The surface this nanobody covers is a patch where the end of a helix runs through a short loop into a β-strand, with a second strand alongside. It is mixed in character: small polar groups and an acid near the helix end, with greasy and aromatic side chains next to them. The target is the DUF7574 domain-containing protein from an unclassified Akonivirus. Everything below is computed, not measured: a structure prediction model's view of the interface, not a binding assay, decides how each variant fares.

Both chains are numbered sequentially from their first residue.

Target sequence: MDIKELLSEDLDWVEVIDVDLGGGYDWDEFHAWYSPSQRVFYYASDSGCSCNSFGMFFNTVSDFQVTTDRPTLMKAITEWFDQTYNKRPSELVEALHKINAFDVRKASETPDPRRYKNIVLYENE

Starting nanobody sequence: QVQLQESGGGLVQAGGSLRLSCAASGRTDSDGAMGWFRQAPGKEREFVATILLINGVTYYTDSVKGRFTISRDNAKNTVYLQMNSLKPDDTAVYYCAATNDLSGRLSSESSYDYWGQGTQVTVSS

Co-folded model of the target and the binder:
Amino acid sequence: MDIKELLSEDLDWVEVIDVDLGGGYDWDEFHAWYSPSQRVFYYASDSGCSCNSFGMFFNTVSDFQVTTDRPTLMKAITEWFDQTYNKRPSELVEALHKINAFDVRKASETPDPRRYKNIVLYENE
Amino acid sequence: QVQLQESGGGLVQAGGSLRLSCAASGRTDSDGAMGWFRQAPGKEREFVATILLINGVTYYTDSVKGRFTISRDNAKNTVYLQMNSLKPDDTAVYYCAATNDLSGRLSSESSYDYWGQGTQVTVSS
Repeated sequence: MDIKELLSEDLDWVEVIDVDLGGGYDWDEFHAWYSPSQRVFYYASDSGCSCNSFGMFFNTVSDFQVTTDRPTLMKAITEWFDQTYNKRPSELVEALHKINAFDVRKASETPDPRRYKNIVLYENE
Repeated sequence: QVQLQESGGGLVQAGGSLRLSCAASGRTDSDGAMGWFRQAPGKEREFVATILLINGVTYYTDSVKGRFTISRDNAKNTVYLQMNSLKPDDTAVYYCAATNDLSGRLSSESSYDYWGQGTQVTVSS
């Protein structure tokens, strides 16, 4: 899911995880991102049927949950998983691995213009 | 236990400015947040703005972006809401809200554990 298009904003959010445990006509999704400029994680979960989709109720940044640390994010997805209808434990394990392996230092490293003066700044955006 | 006291409300003409203050007494936690909600006559209380205590990141509802600024006093448990370019639609009772552990949505009343008694803001046309 492209969060910039969903929120109609120019966000710097980097995807951390995207999990859907739905089946058939149902969906049950947990999504998380990291903002390098703000140094916070954003996350949200929702569920529904073929009549709607994730993101229908997320129109602004304030509709999301936020945390500054991974343990809170891991607890959140574990609690969401505990309540899901289609429990697939391998998907939780994989998501926890992705959260644990997510490198906030690399996501937080913005090229310093003075350090990389000869690297092209993209102007056509 | 945290106690919140708002101040700074009043009557102002459209286009004017007001600054609300919220002083917190008691223990606050760096993992928490402080913010503002408002309730206009005949409407449900709605999210206005919040600030994370650990890193100062701010969030706003769309209707106040660019006009309102939330800030905190680094030395005190006090937050401010600077309200510029006020409109009659901003007329409401403004409530300060706080939590020591923000684990829900930024815009949800249920994410905040402590509430002030409110201060009236009236914007005349």

In the starting model, three CDR3 residues of the binder do much of the work. S103 makes a backbone H-bond to target Q65, L106 packs on target S62 and V66 and pairs backbone to backbone with F64, and S107 H-bonds to S62 through both backbone and side chain. From CDR2, Y59 packs on target Y42 and V61 and H-bonds to Y42, while L52, I54 and V57 rest on V66, T68 and Q38. "The parent" below always means the best design so far.

## Y59S, G104N, L106F

For the Y59S, G104N, L106F variant, predicted affinity for the target falls sharply relative to the parent, which stays as it was. In the parent, binder Y59 and L106 hold the contacts described above, and G104 only grazes target Q65. With all three mutations the model no longer settles on a reliable placement, so there are no new contacts to read. One likely factor is that serine lacks the aromatic ring that covers Y42 and V61, but the three mutations can't be separated.

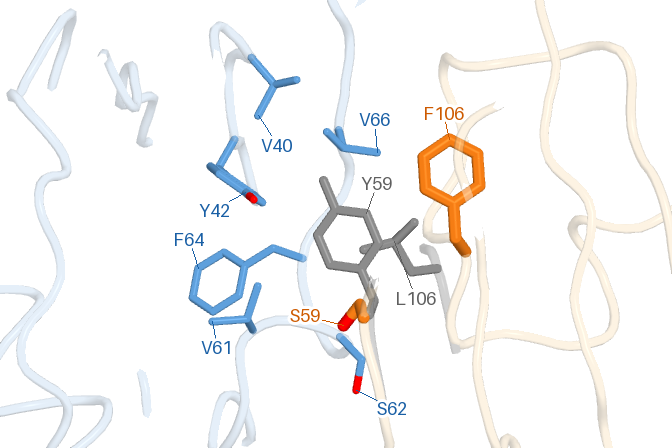
Y59S and L106F on the binder, laid onto the earlier design's pose near target Y42, V61, S62, F64 and V66; old side chains are gray, new ones orange and target residues blue. Throughout, dashed lines are the polar contacts of just the one model drawn; the text goes by what most predictions agree on, which may be fewer bonds.

## Y59W

Y59W, applied alone to the same parent, is predicted to yield a much looser binder, and it isn't carried forward. The position is the one that packs on target Y42 and V61 and H-bonds to Y42. Tryptophan keeps an aromatic surface, yet the model again finds no dependable placement. A plausible reason is that tryptophan is bulkier and lacks tyrosine's hydroxyl.

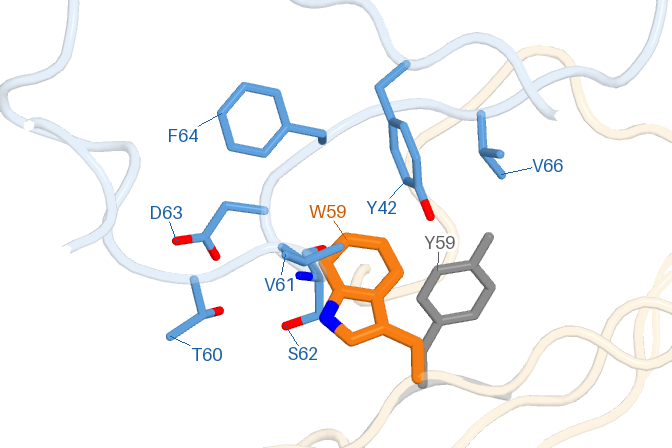
Y59W on the binder, laid onto the earlier design's pose, with target Y42, V61, S62 and V66 among the residues drawn.

## D31I, D101Y, S103G

Of the two, the parent and the D31I, D101Y, S103G variant, the better predicted binder is neither: they come out about level, and the parent is kept. Binder positions 31 and 101 have no steady contact with the target before or after. G103 keeps the backbone H-bond to target Q65 and adds one to Y43, plus backbone pairing with V66. Elsewhere, R105 loses its packing on F58, and L106 loses its packing on S62 and its pairing with F64. The gains and losses may simply offset each other.

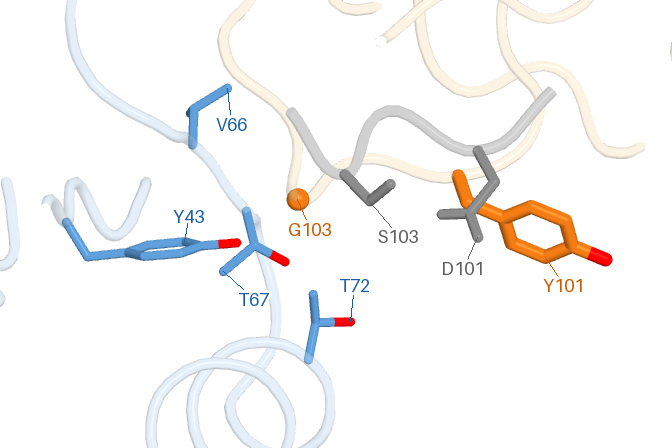
S103G and D101Y on the binder, with target Y43, V66, T67 and T72.

## S107P

S107P in the binder is expected to lower affinity for the target by a large margin, so the parent stands. S107 sits against target S62, pairing with its backbone and H-bonding to it through the side chain. With proline there, the model has no trustworthy arrangement to show. Proline stiffens the chain and limits backbone H-bonding, which probably suits a backbone-paired position badly.

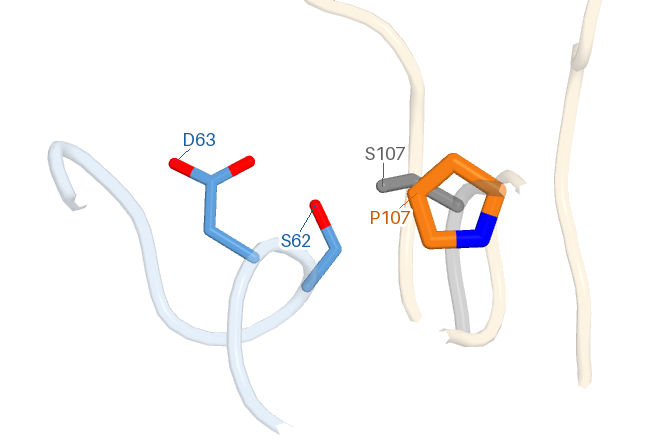
S107P on the binder, with target S62 and D63.

## S107N

For the S107N variant, predicted affinity for the target rises relative to the parent, and N107 is carried forward. Asparagine keeps everything serine did at target S62: the backbone pairing, the side-chain H-bond to its backbone and the packing. It also adds H-bonds to S62 and D63. As this is a single mutation, the gain belongs to it, and the likely reason is a longer polar side chain with more H-bonding capacity.

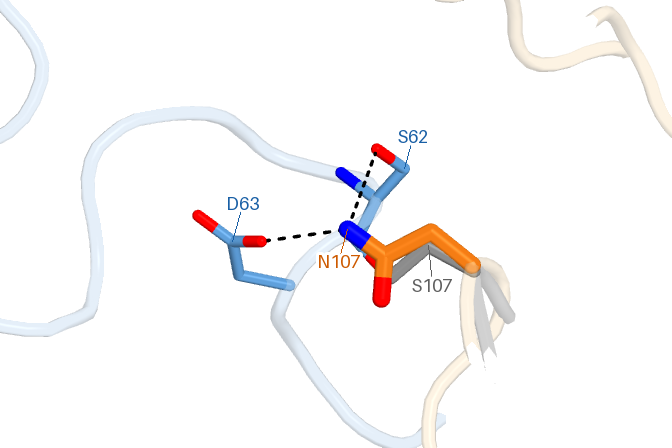
S107N on the binder, with target S62 and D63.

## V57I, S103L, N107T

V57I, S103L and N107T, applied together to the N107 parent, are predicted to yield a far looser binder, and none is kept. In the parent, V57 packs on target Q38, S103 makes its backbone H-bond to Q65, and N107 holds S62 and D63. The model loses confidence in the whole arrangement. Threonine can't offer asparagine's amide group, which may matter, but the trio doesn't show which mutation does the damage.

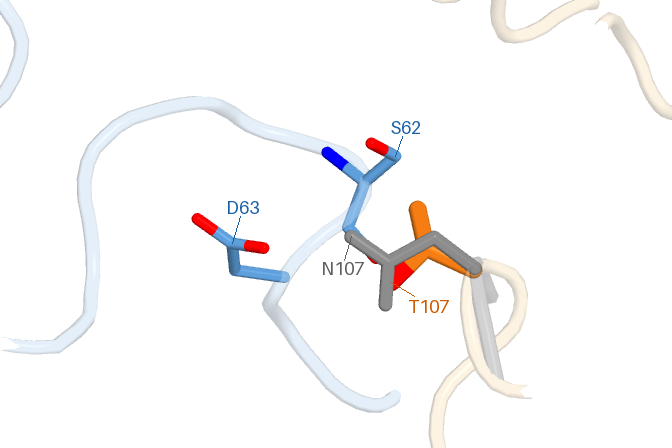
N107T on the binder, laid onto the earlier design's pose, with target S62 and D63.

## L52W, L106H, N107H

Of the two, the parent and the L52W, L106H, N107H variant, the better predicted binder is the parent, by a wide margin. It keeps L52 on target V66, L106 on S62 and V66, and N107 on S62 and D63. The variant has no reliable pose to compare. Histidine is more polar than leucine, so L106H probably fits the greasy contact with V66 less well, though all three mutations are candidates.

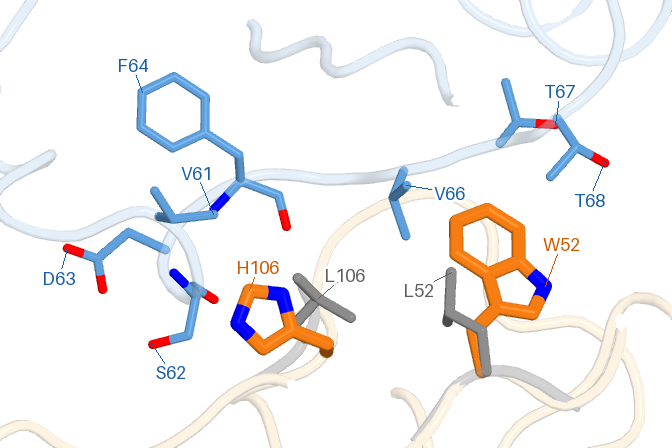
L106H and L52W on the binder, laid onto the earlier design's pose, with target S62, D63, F64 and V66 among the residues drawn.

## L52I, V57R, N107L

L52I, V57R and N107L together are expected to lower affinity for the target greatly, and the parent carries on unchanged. The positions affected are those packing on target V66 (L52) and Q38 (V57), and the one H-bonding to S62 and D63 (N107). Again no confident placement emerges. Leucine has no polar group to replace asparagine's side-chain H-bonds, a reasonable partial explanation but not an isolated one.

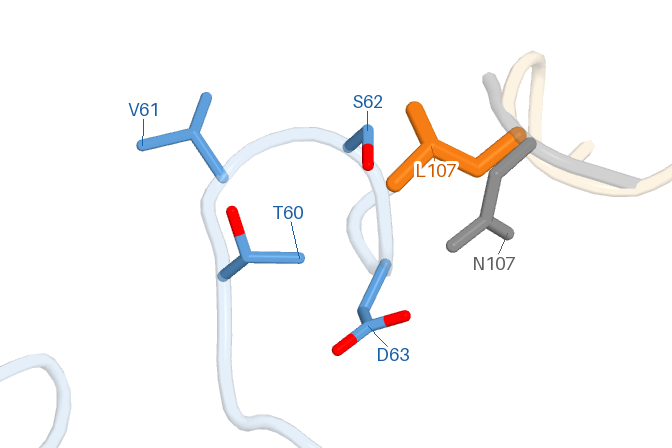
N107L on the binder, laid onto the earlier design's pose, with target T60, V61, S62 and D63.

## Y59I, R105F, L106F

For the Y59I, R105F, L106F variant, predicted affinity drops far below the parent's, and the parent remains. Besides the Y59 and L106 contacts, this changes R105, which in the parent packs on target F58 and D63 and H-bonds to the backbone of D63. The model can't place the variant with confidence. Phenylalanine removes a positive charge beside the acidic D63, a likely cost, although its share is unknown.

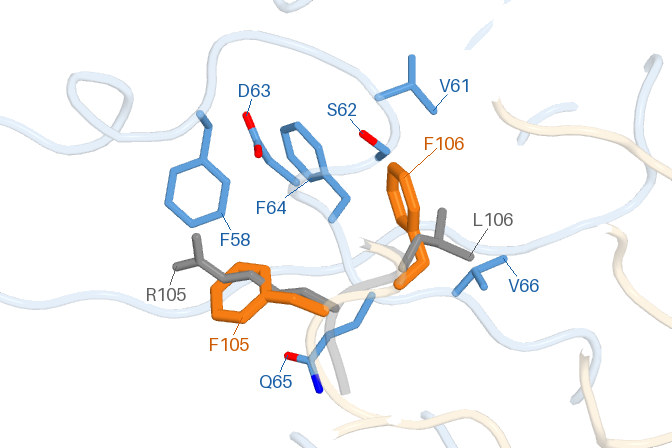
R105F and L106F on the binder, laid onto the earlier design's pose, with target F58, S62, D63 and V66 among the residues drawn.

## I54S, S103T, N107H

I54S, S103T and N107H, applied together, are predicted to yield a much looser binder, so nothing changes in the parent. There, I54 makes only slight contact with target T68, S103 has its backbone H-bond to Q65, and N107 holds S62 and D63. No steady pose survives. N107 has the most contacts to lose, so N107H is a natural suspect, but the contacts don't settle it.

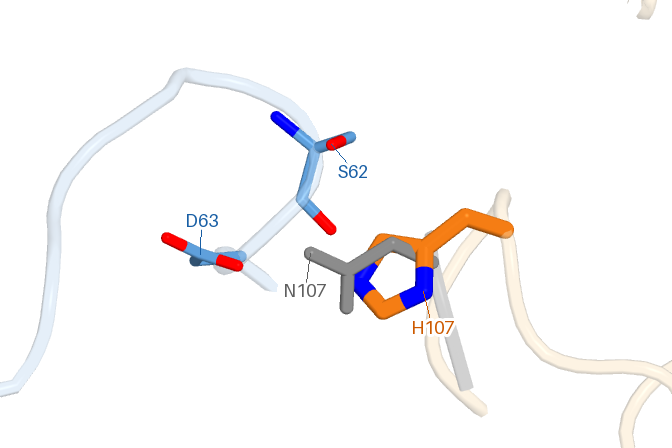
N107H on the binder, with target S62 and D63.

## L102I, G104Q, R105S

Of the two, the parent and the L102I, G104Q, R105S variant, the parent is predicted to be the better binder by far. L102 and G104 have only marginal contact with the target in the parent, while R105 packs on F58 and D63 and H-bonds to the D63 backbone. The variant gives no dependable contacts. Serine is short and uncharged, so it probably can't stand in for arginine near D63, but the other two mutations aren't cleared.

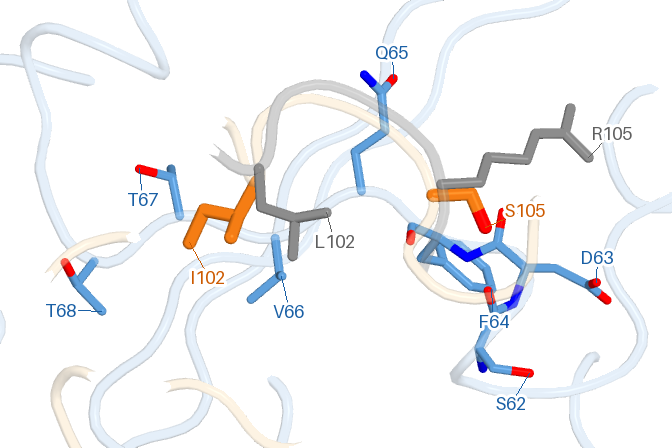
R105S and L102I on the binder, laid onto the earlier design's pose, with target D63, Q65, V66 and T68 among the residues drawn.

## S103Q, L106M, N107G

S103Q, L106M and N107G together are expected to raise affinity for the target, and all three enter the parent. Q103 keeps the backbone H-bond to target Q65. M106 keeps leucine's packing on S62 and V66 and its backbone pairing with S62 and F64, and it also reaches Y42 and V61. G107 retains only the backbone pairing with S62, and R105 loses its H-bond to the D63 backbone. Methionine's long, flexible, greasy side chain may outweigh those losses, though the trio can't prove it.

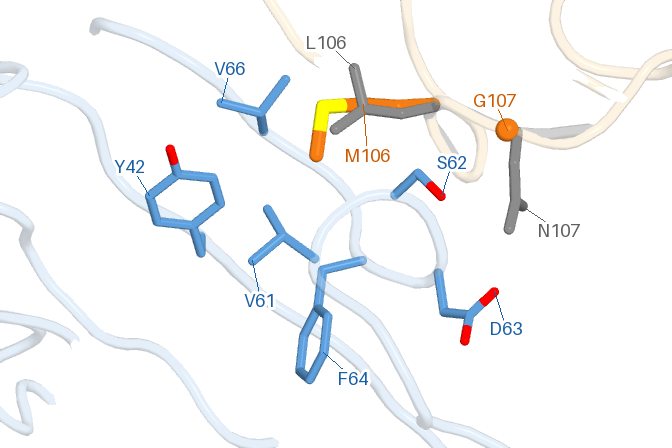
L106M and N107G on the binder, with target Y42, V61, S62, D63, F64 and V66.

## R105D, M106H, G107Y

For the R105D, M106H, G107Y variant, predicted affinity falls steeply relative to the new parent, which is retained. R105 packs on target F58 and D63, M106 spans Y42, V61, S62 and V66, and G107 pairs with the S62 backbone. None of this can be traced in the variant. R105D puts a negative charge where the target already has the acidic D63, so repulsion is a likely contributor.

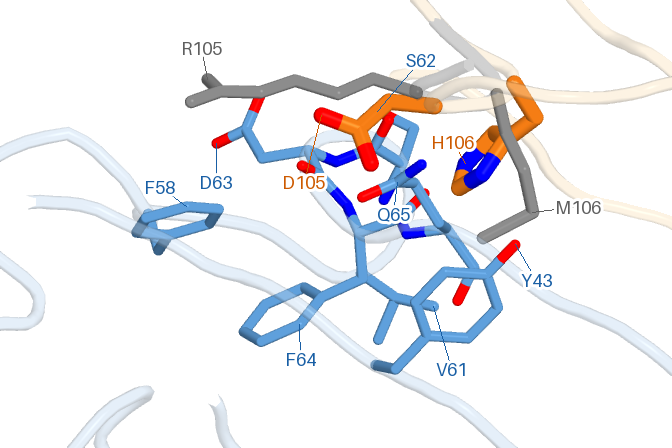
M106H and R105D on the binder, laid onto the earlier design's pose, with target F58, V61, S62 and D63 among the residues drawn.

## N55Q, L102I, G107N

N55Q, L102I and G107N, applied together, are predicted to yield a tighter binder, and all three are carried forward. Q55 packs on target R39 and V40, which N55 hardly reached. I102 packs on V66 and T68 and gains a backbone H-bond to T67. N107 returns with a side-chain H-bond to the S62 backbone. The whole pose shifts: Q103 swaps its Q65 H-bond for backbone pairing with V66, G104 gains backbone H-bonds to Y43 and V66, and F47 and L52 lose their packing. Glutamine's extra length probably helps at 55, but credit is shared.

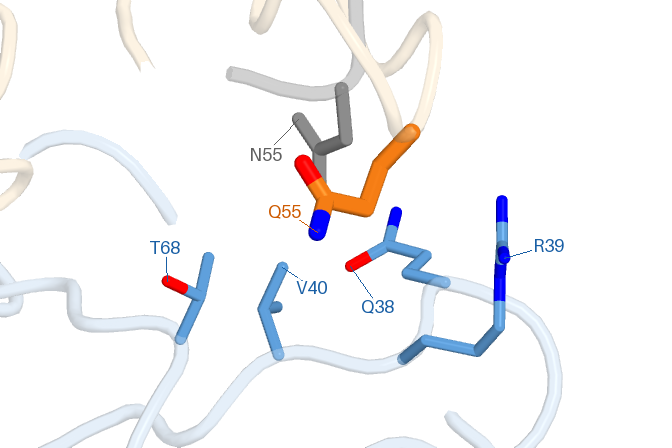
N55Q on the binder, with target Q38, R39, V40 and T68.

## Q55T

Of the two, the parent and the Q55T variant, the better predicted binder is the parent, by a clear but not extreme margin. T55 just grazes target Q38 and gives up the packing on R39 and V40. The backbone pairing between binder Q103 and target V66 disappears as well. Threonine is shorter than glutamine, which likely explains the lost reach.

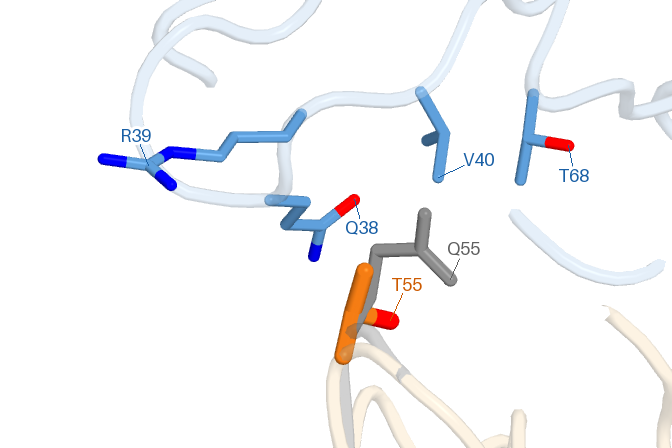
Q55T on the binder, with target Q38, R39, V40 and T68.

## What this target wants from a binder

The best design is therefore the parent of that last comparison, carrying N55Q, L102I, S103Q, L106M and S107N relative to the start. It is predicted to bind far better than the starting nanobody, with a confident modelled interface.

Final nanobody sequence: QVQLQESGGGLVQAGGSLRLSCAASGRTDSDGAMGWFRQAPGKEREFVATILLIQGVTYYTDSVKGRFTISRDNAKNTVYLQMNSLKPDDTAVYYCAATNDIQGRMNSESSYDYWGQGTQVTVSS

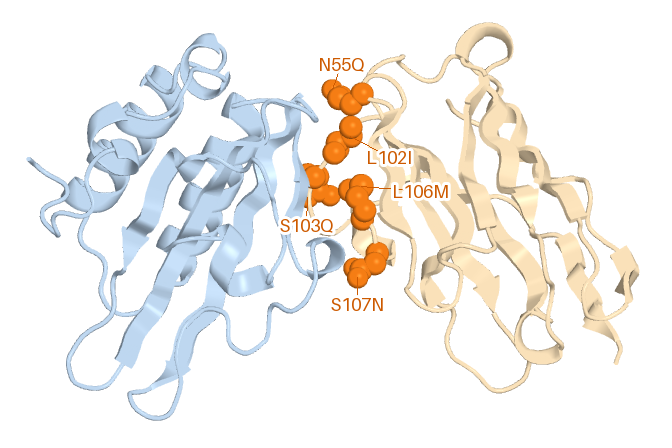
The whole final complex, with the target in pale blue, the binder in pale orange and the side chains that differ from the start as orange spheres.

The predictions favor a CDR3 that lies along target S62 to T67, with CDR2 bracing it against Q38 to Y42. Tyrosine at 59 is the clearest anchor: tryptophan alone costs a great deal, and serine and isoleucine appear only in failing groups. Position 107 wants a residue that can pair with or H-bond to S62. Asparagine beats serine directly, proline is a poor choice, and glycine is tolerated in one improving group.

At 106, a flexible, greasy side chain looks best. Leucine and methionine both serve, while phenylalanine and histidine occur only in groups that fail. Arginine at 105 suits the neighborhood of acidic D63, and every group replacing it does badly, though never in isolation. Glutamine at 55 is favored over threonine for its reach to R39 and V40.

Other positions are less certain. Glycine at 104 seems worth keeping, since both groups that replace it fail. Position 103 works mainly through its backbone and accepts serine, glycine or glutamine. Isoleucine at 102 appears in one failing group and one improving one, so its value may depend on its neighbors. Valine at 57 is best left alone, as both groups that change it lose heavily. Above all, avoid proline at 107, a negative charge near D63, and swaps that remove the Y59 ring or its hydroxyl. Whether any of these designs binds in reality remains untested.